Designing a minibinder for a DUF7793 domain-containing protein from Crocinitomicaceae

Target sequence: MEHKFSAGTVERISNVLKITYDKSSPVTLADMKEITTIREQLFGNSNYASLIDLRGEVNLTKEARDYATNHSVIKKLRVAEVLLVNNFAEKLGVHTYVKFFRFKDNVTVMTDEDNALHWLGREFDKHKVKA

Starting binder: MLKIKLLKARKKLLKALGPTSFKDFKELLKDEEKILEKIEAFIENVNNDKAYKKKQKKELKELKKEYEEVKKTATPEQREAIEEILEVYEEILS

In silico complex, binder last:
């Protein structure tokens, strides 16, 4: 079941939080806090995996990105993340961001949603086993 | 210098992705001085952390394999930029 918010949709798929944006103007910090509210409704304080759908146009403000990446509760609860893109060229473009700005995080870039969900499921299961 | 080669190849790729793709990442990556500092830190980590270097070599092998499978779907400009990036990564990780 999809949950609408001001900048897109949020959906829970098993232990994965899938986020899709449909806002033409920059996604703000307030928009990101709406996602946090929905995540808390869907997962409480449980760990989760994140699927960020970047196959459409997406533009976040610096504050929104910093919140989504570095906010203490999000960092504590998010065990893995996939950035979903359209093709290899986009994957390699985003790969620079992941390698240079997200290197401490369990984050990767993929072009296939089913592969992303499978990888996120495996990463979630690894975290659940080891604590 | 490898950091400059990587910066230029990356800029070439971002330009080749077109005007509507990844506005967010394109805006983030316009600060060339900041990006260059991050590339320098990456190269230092590769040179000073053997496990990290090994992980990066494995990732590079997988990227090259994937690219060979799908390179026909990229534009000529994208292929040129991708191959340049992969070559520079190979040099960094050699």
């Amino acid at each position: 079941m999809e949950h609408k918010f001001s900048a897109g949709t949020v959906e829970r798929i098993s232990n994965v939080l899938k986020i899709t944006y449909d806002k033409s103007s920059p996604v703000t910090l307030a928009d990101m806090k709406e996602i946090t509210t929905i995540r808390e409704q869907l997962f409480g304080n449980s760990n989760y995996a994140s699927l960020i759908d970047l196959r459409g146009e997406v533009n976040l403000t610096k504050e929104a990105r910093d919140y989504a990446t570095n906010h203490s509760v999000i960092k504590k609860l998010r065990v893995a993340e996939v950035l979903l893109v359209n093709n290899f060229a986009e994957k390699l473009g985003v790969h620079t961001y992941v390698k240079f700005f997200r290197f401490k995080d369990n984050v990767t870039v993929m072009t296939d949603e089913d592969n992303a969900l499978h990888w996120l499921g495996r990463e979630f299961d690894k975290h659940k086993v080891k604590a | 210098m490898l950091k400059i080669k990587l910066l230029k190849a990356r800029k070439k790729l971002l330009k080749a992705l077109g005007p509507t793709s990844f506005k967010d990442f394109k805006e983030l990556l316009k600060d060339e001085e900041k990006i260059l500092e991050k590339i320098e830190a990456f190269i230092e980590n590769v040179n000073n952390d053997k496990a990290y270097k090994k992980k990066q070599k494995k990732e590079l092998k997988e990227l090259k394999k994937e690219y060979e499978e799908v390179k026909k779907t990229a534009t000529p400009e994208q292929r040129e930029a991708i191959e340049e990036i992969l070559e520079v990564y190979e040099e960094i990780l050699s």

All structures and binding effects here were predicted, not measured, and could be mistaken.

1. The first mutant combined D24P and Y67L. In the starting binder, the initial baseline, D24 (helix 2) formed a salt bridge with target R65 and a hydrogen bond to the target's L60 backbone, while Y67 (helix 4) rested on target F88. The swaps sharply decreased predicted affinity. L67 still reached F88 and P24 made a backbone hydrogen bond to R65, but the missing charge pair may have been costly.

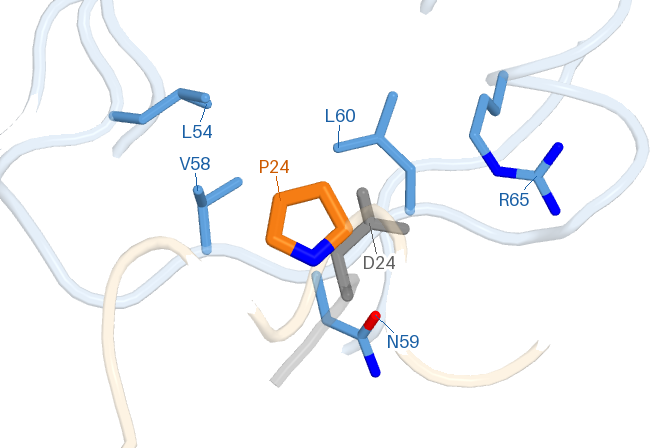
D24P with target V58, N59, L60 and R65, showing the old side chain in gray, the new one in orange and target residues in blue. Each close-up shows one of several predicted models, with close polar atoms joined by dashes; a bond that most other predictions lack is treated as absent in the text.

2. L13P and F25R replaced binder residues that lay against target L92 (from helix 1) and target L54, V94 and Y97 (from helix 2), respectively. Adding them was expected to make binding much weaker. The binder shifted, and neither new residue kept a stable contact. Proline disrupts helices and arginine suits greasy surfaces poorly, so either could have been responsible.

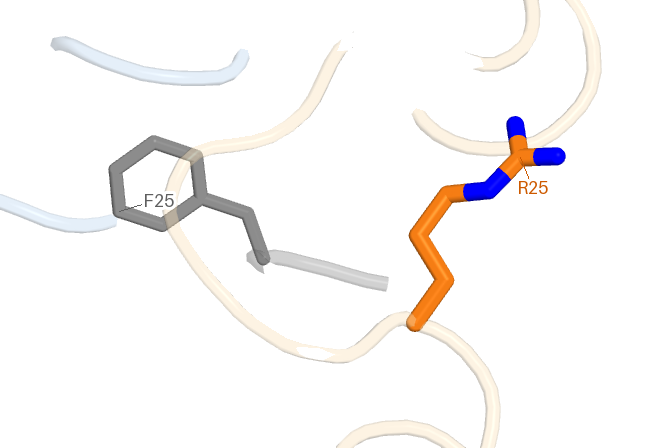
F25R, with the old binder overlaid on the new pose and no target residue near enough to draw.

3. Next came F22H and L28E. The binder's loop residue F22 touched target V85, E90 and V94, and its L28 (helix 2) touched target R65 and Y97. For this mutant, predicted binding strength grew, and it became the baseline. H22 hydrogen-bonded to E90, while E28 formed a salt bridge with R65 and lay against target Y97 and F101. Both swaps gave a charged target residue a polar partner, a plausible source of their joint gain.

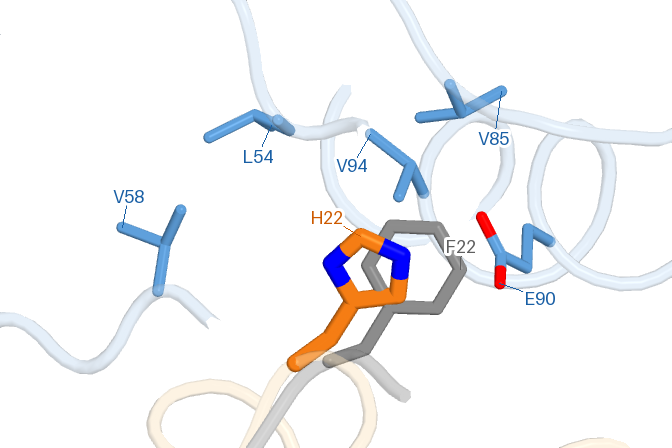
F22H among target L54, V85, E90 and V94.

4. L13F and L63I altered the binder leucines facing target L92 and, from helix 4, target F88. Together they greatly decreased computed affinity. No reliable bound arrangement emerged, leaving no contacts to explain the loss. Both swaps kept hydrophobic character, so shape may have mattered.

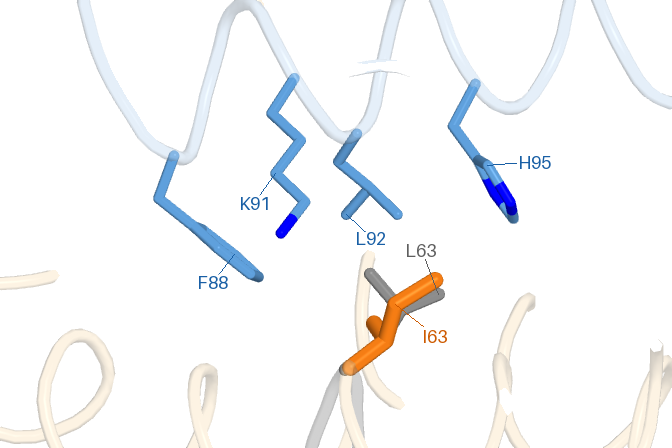
L63I near target F88, K91, L92 and H95.

5. This mutant carried F42V and E66K. Binder F42 (helix 3) leaned on target K99 and F100, and binder E66 (helix 4) touched target F88 and paired with K91. Adding the swaps made modelled binding far weaker. V42 met target F100 and F103 but not K99, and K66 retained only F88. Turning an attraction to K91 into a repulsion probably hurt, although the smaller valine may have contributed.

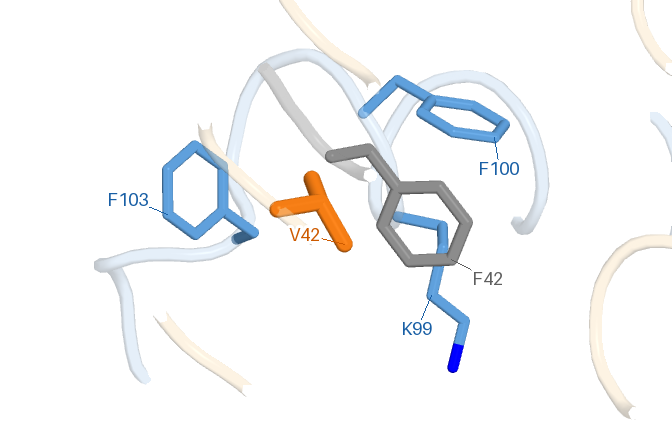
F42V beside target K99, F100 and F103.

6. F42Y added a hydroxyl to the binder ring resting on target K99 and F100. Predicted binding strength shrank. Y42 kept both neighbors, while binder E28 lost touch with target F101. The contacts offered no clear cause, though the hydroxyl may have been awkward to accommodate.

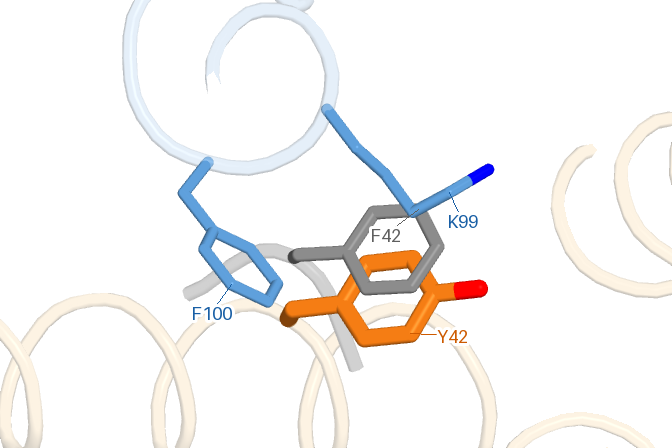
F42Y with target K99 and F100.

7. E28A trimmed the binder glutamate that paired with target R65 and touched Y97 and F101. The change decreased predicted affinity. A28 reached only Y97. This single swap suggested that glutamate's charge, its reach or both were useful, consistent with its replacing leucine in mutant 3.

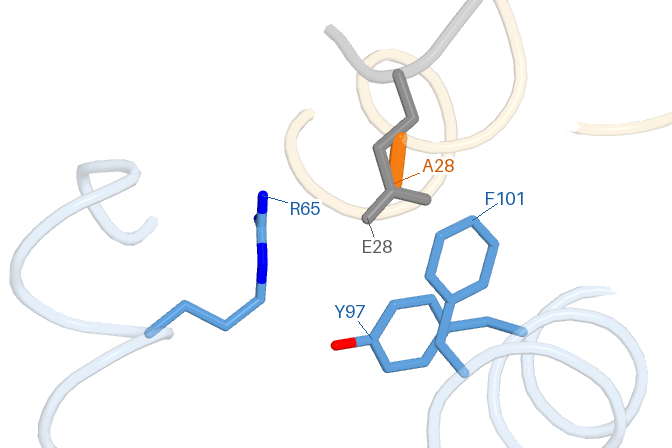
E28A facing target R65, Y97 and F101.

8. K38R and E66P changed the binder's helix 3 lysine, which lay along target F100 and F101, and its partner for target K91. Adding them was expected to weaken binding greatly. The binder found no convincing placement. Proline, which removes the charge and cannot donate a helical backbone hydrogen bond, was the likelier culprit, but was not tested alone.

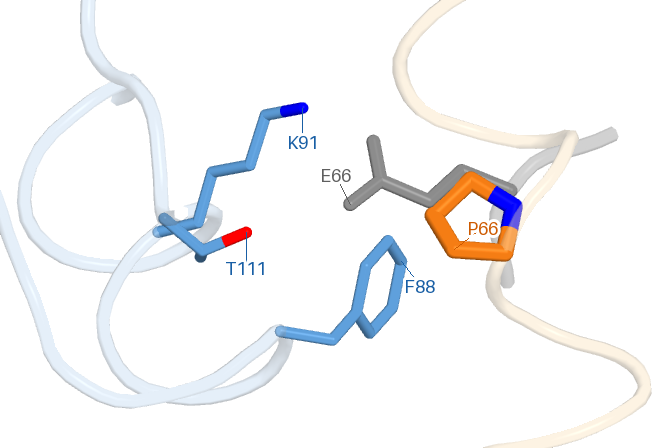
E66P near target F88, K91 and T111.

9. L17P was paired with Y67L. Binder L17 (helix 1) touched target A89 and E90, and binder Y67 touched target F88. Computed binding strength shrank drastically. With no trustworthy complex to inspect, a distorted helix 1 and reduced coverage of F88 both remained possible causes.

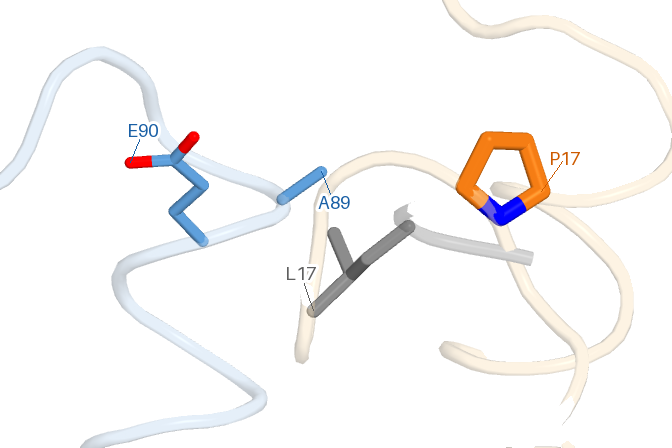
L17P next to target A89 and E90.

10. L6K and Q78Y replaced a binder leucine on target F100 (from helix 1) and a glutamine on target A89 (from helix 5). The swaps strongly decreased predicted affinity. Y78 still met A89, but K6 had no lasting contact, and binder R10 lost its hold on target T96 and F100. Placing a charge at a hydrophobic contact may have loosened this part of helix 1.

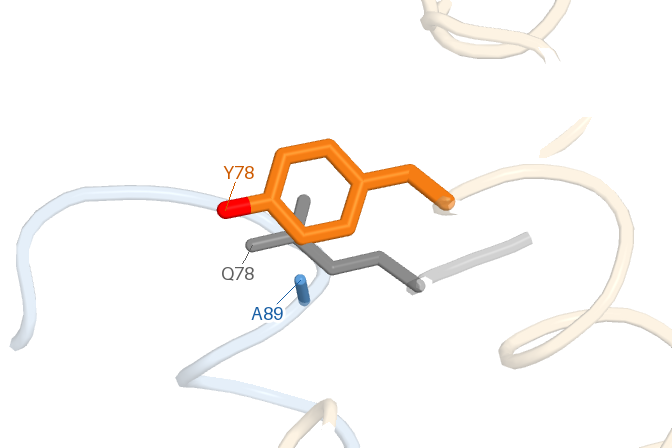
Q78Y beside target A89.

11. L63S and Y67L altered two binder side chains that both rested on target F88. Adding them made modelled binding much weaker. Neither replacement held on to the target, and binder R10 again left target T96 and F100. Shrinking both side chains probably left F88 poorly covered.

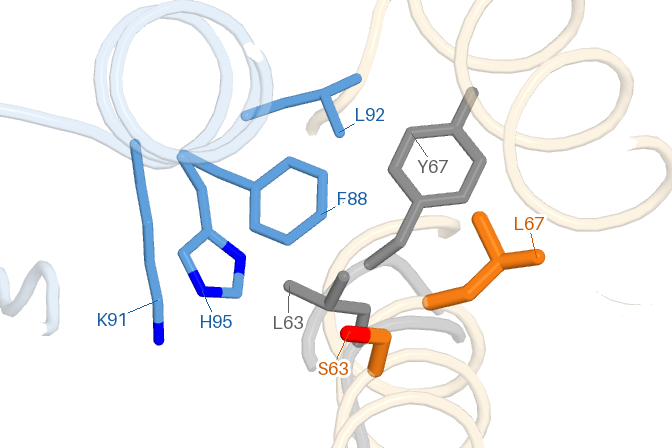
L63S and Y67L around target F88, K91, L92 and H95.

12. R10T shortened a binder residue in helix 1 that hydrogen-bonded to target T96 and touched T96 and F100. Predicted binding strength grew, and the swap joined the baseline. T10 kept both neighbors without the hydrogen bond, and binder L13 and L14 now reached target G93. Removing the long, charged side chain may have let the helix settle against this glycine.

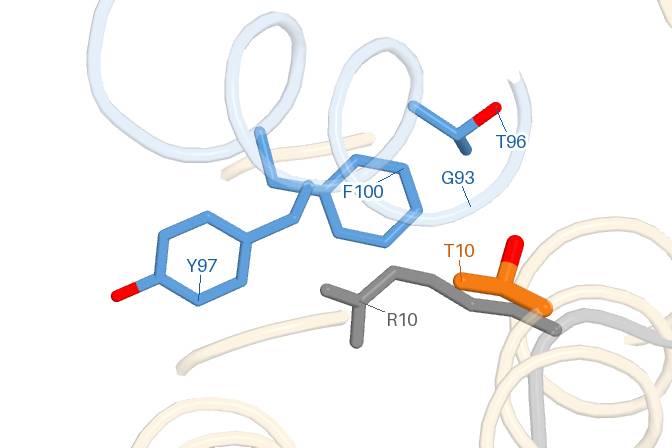
R10T with target G93, T96, Y97 and F100.

13. T10Y and I82W enlarged the binder residues touching target T96 and F100 and, from helix 5, target F88, A89 and L92. The pair decreased computed affinity. Y10 added target G93 and W82 kept the same partners, but binder L14 left G93 and binder H22 lost its hydrogen bond to target E90. The extra bulk may have displaced neighboring contacts.

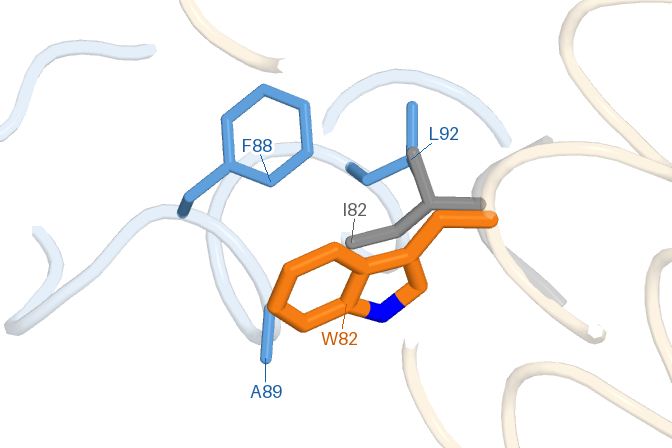
I82W against target F88, A89 and L92.

14. T10F and H22F replaced the binder's threonine on target T96 and F100 and its histidine on target E90 and V94. Adding them left expected binding about the same, and the baseline stood. F10 additionally reached target G93 and Y97, while F22 kept its neighbors but lost the hydrogen bond to E90. The effects may have cancelled, or both been small. Evidently position 10 could accommodate a ring.

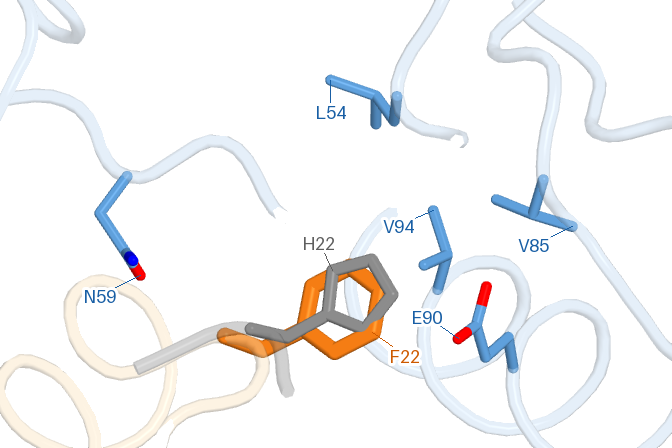
H22F among target L54, N59, V85, E90 and V94.

15. Q56R and E66Q changed two binder residues in helix 4, one hydrogen-bonded to target K99 and the other salt-bridged to target K91. Predicted binding strength persisted at about the same level, so neither swap was kept. R56 put a positive charge near K99 without obvious cost, and Q66 hydrogen-bonded to K91. A neutral polar partner for K91 thus seemed adequate.

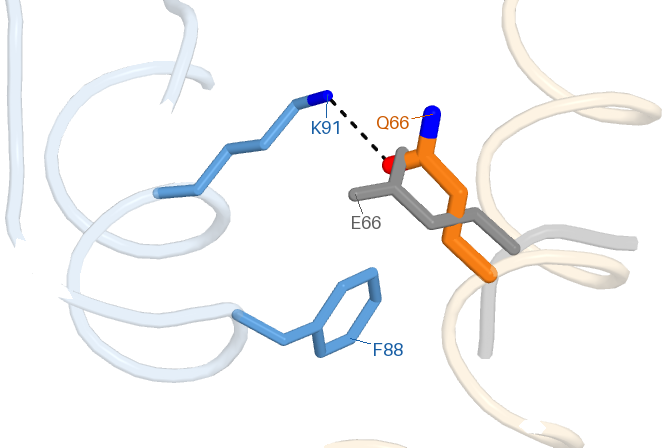
Target F88 and K91 alongside the binder's E66Q swap.

16. S21P and Y67M altered a binder loop serine with no regular target contact and the tyrosine on target F88. They greatly decreased predicted affinity. P21 touched target L54 and E90 and M67 still met F88, but binder L13 and L14 slipped off target G93. A stiffer loop or the missing ring could have been responsible.

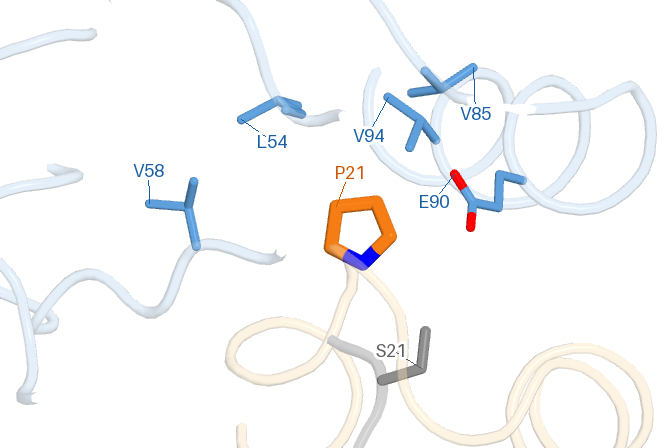
S21P with target L54, V58, V85, E90 and V94, the old binder overlaid on the new pose.

17. S21K and K34Y changed the same unengaged binder serine and a helix 3 lysine that sat near the like-charged target K62. Adding them was expected to make binding tighter, and both entered the baseline. K21 only grazed target R55, G56, N86 and E90, whereas Y34 rested on target F101, and binder L29 gained target Y97. Trading repulsion for aromatic contact was a plausible explanation, though neither swap was isolated.

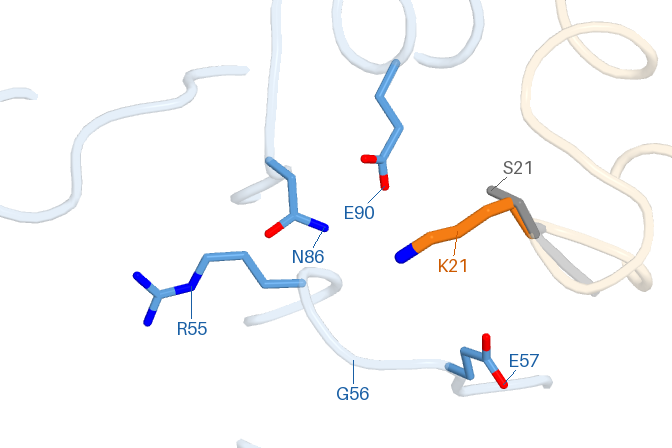
S21K near target R55, G56, E57, N86 and E90.

The best design was mutant 17, which carried R10T, S21K, H22 and E28 from the F22H and L28E pair, and K34Y. Its interface was confidently modelled, and it was predicted to bind far better than the starting binder.

Final binder: MLKIKLLKATKKLLKALGPTKHKDFKEELKDEEYILEKIEAFIENVNNDKAYKKKQKKELKELKKEYEEVKKTATPEQREAIEEILEVYEEILS

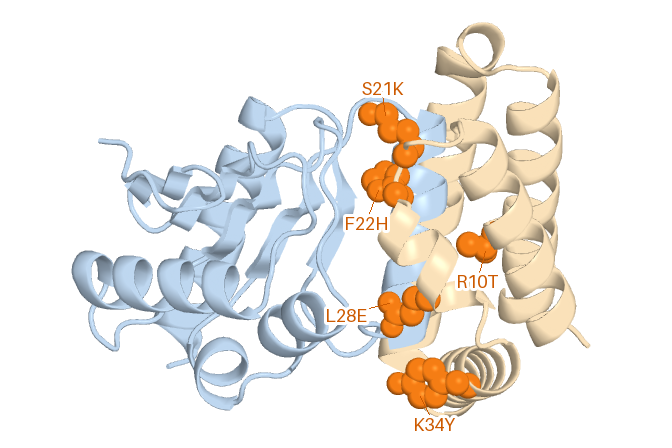
The final complex, with the target in pale blue, the binder in pale orange and side chains that differ from the start as orange spheres.

The predictions favored broad, largely hydrophobic coverage of the target's helical surface from F88 to F101. Binder L63, Y67 and I82 surrounded target F88, L13 covered target L92, and F25 covered target V94 and Y97. Binder L6, Y34 and F42 lined the stretch from target K99 to F103, with phenylalanine preferred to tyrosine at position 42. At binder position 10, threonine beat arginine, and phenylalanine appeared tolerable.

Around this surface, the predictions favored acidic binder residues at 24 and 28 for target R65, and glutamate or glutamine at 66 for target K91. Histidine at binder position 22 offered target E90 a hydrogen bond, although that bond did not appear essential.

They disfavored prolines in the contacting helices or at binder position 21, positive charges at binder positions 6, 25 and 66, and loss of the ring at 67. These warnings all came from paired swaps, so they were less certain than the single-swap lessons at positions 10, 28 and 42.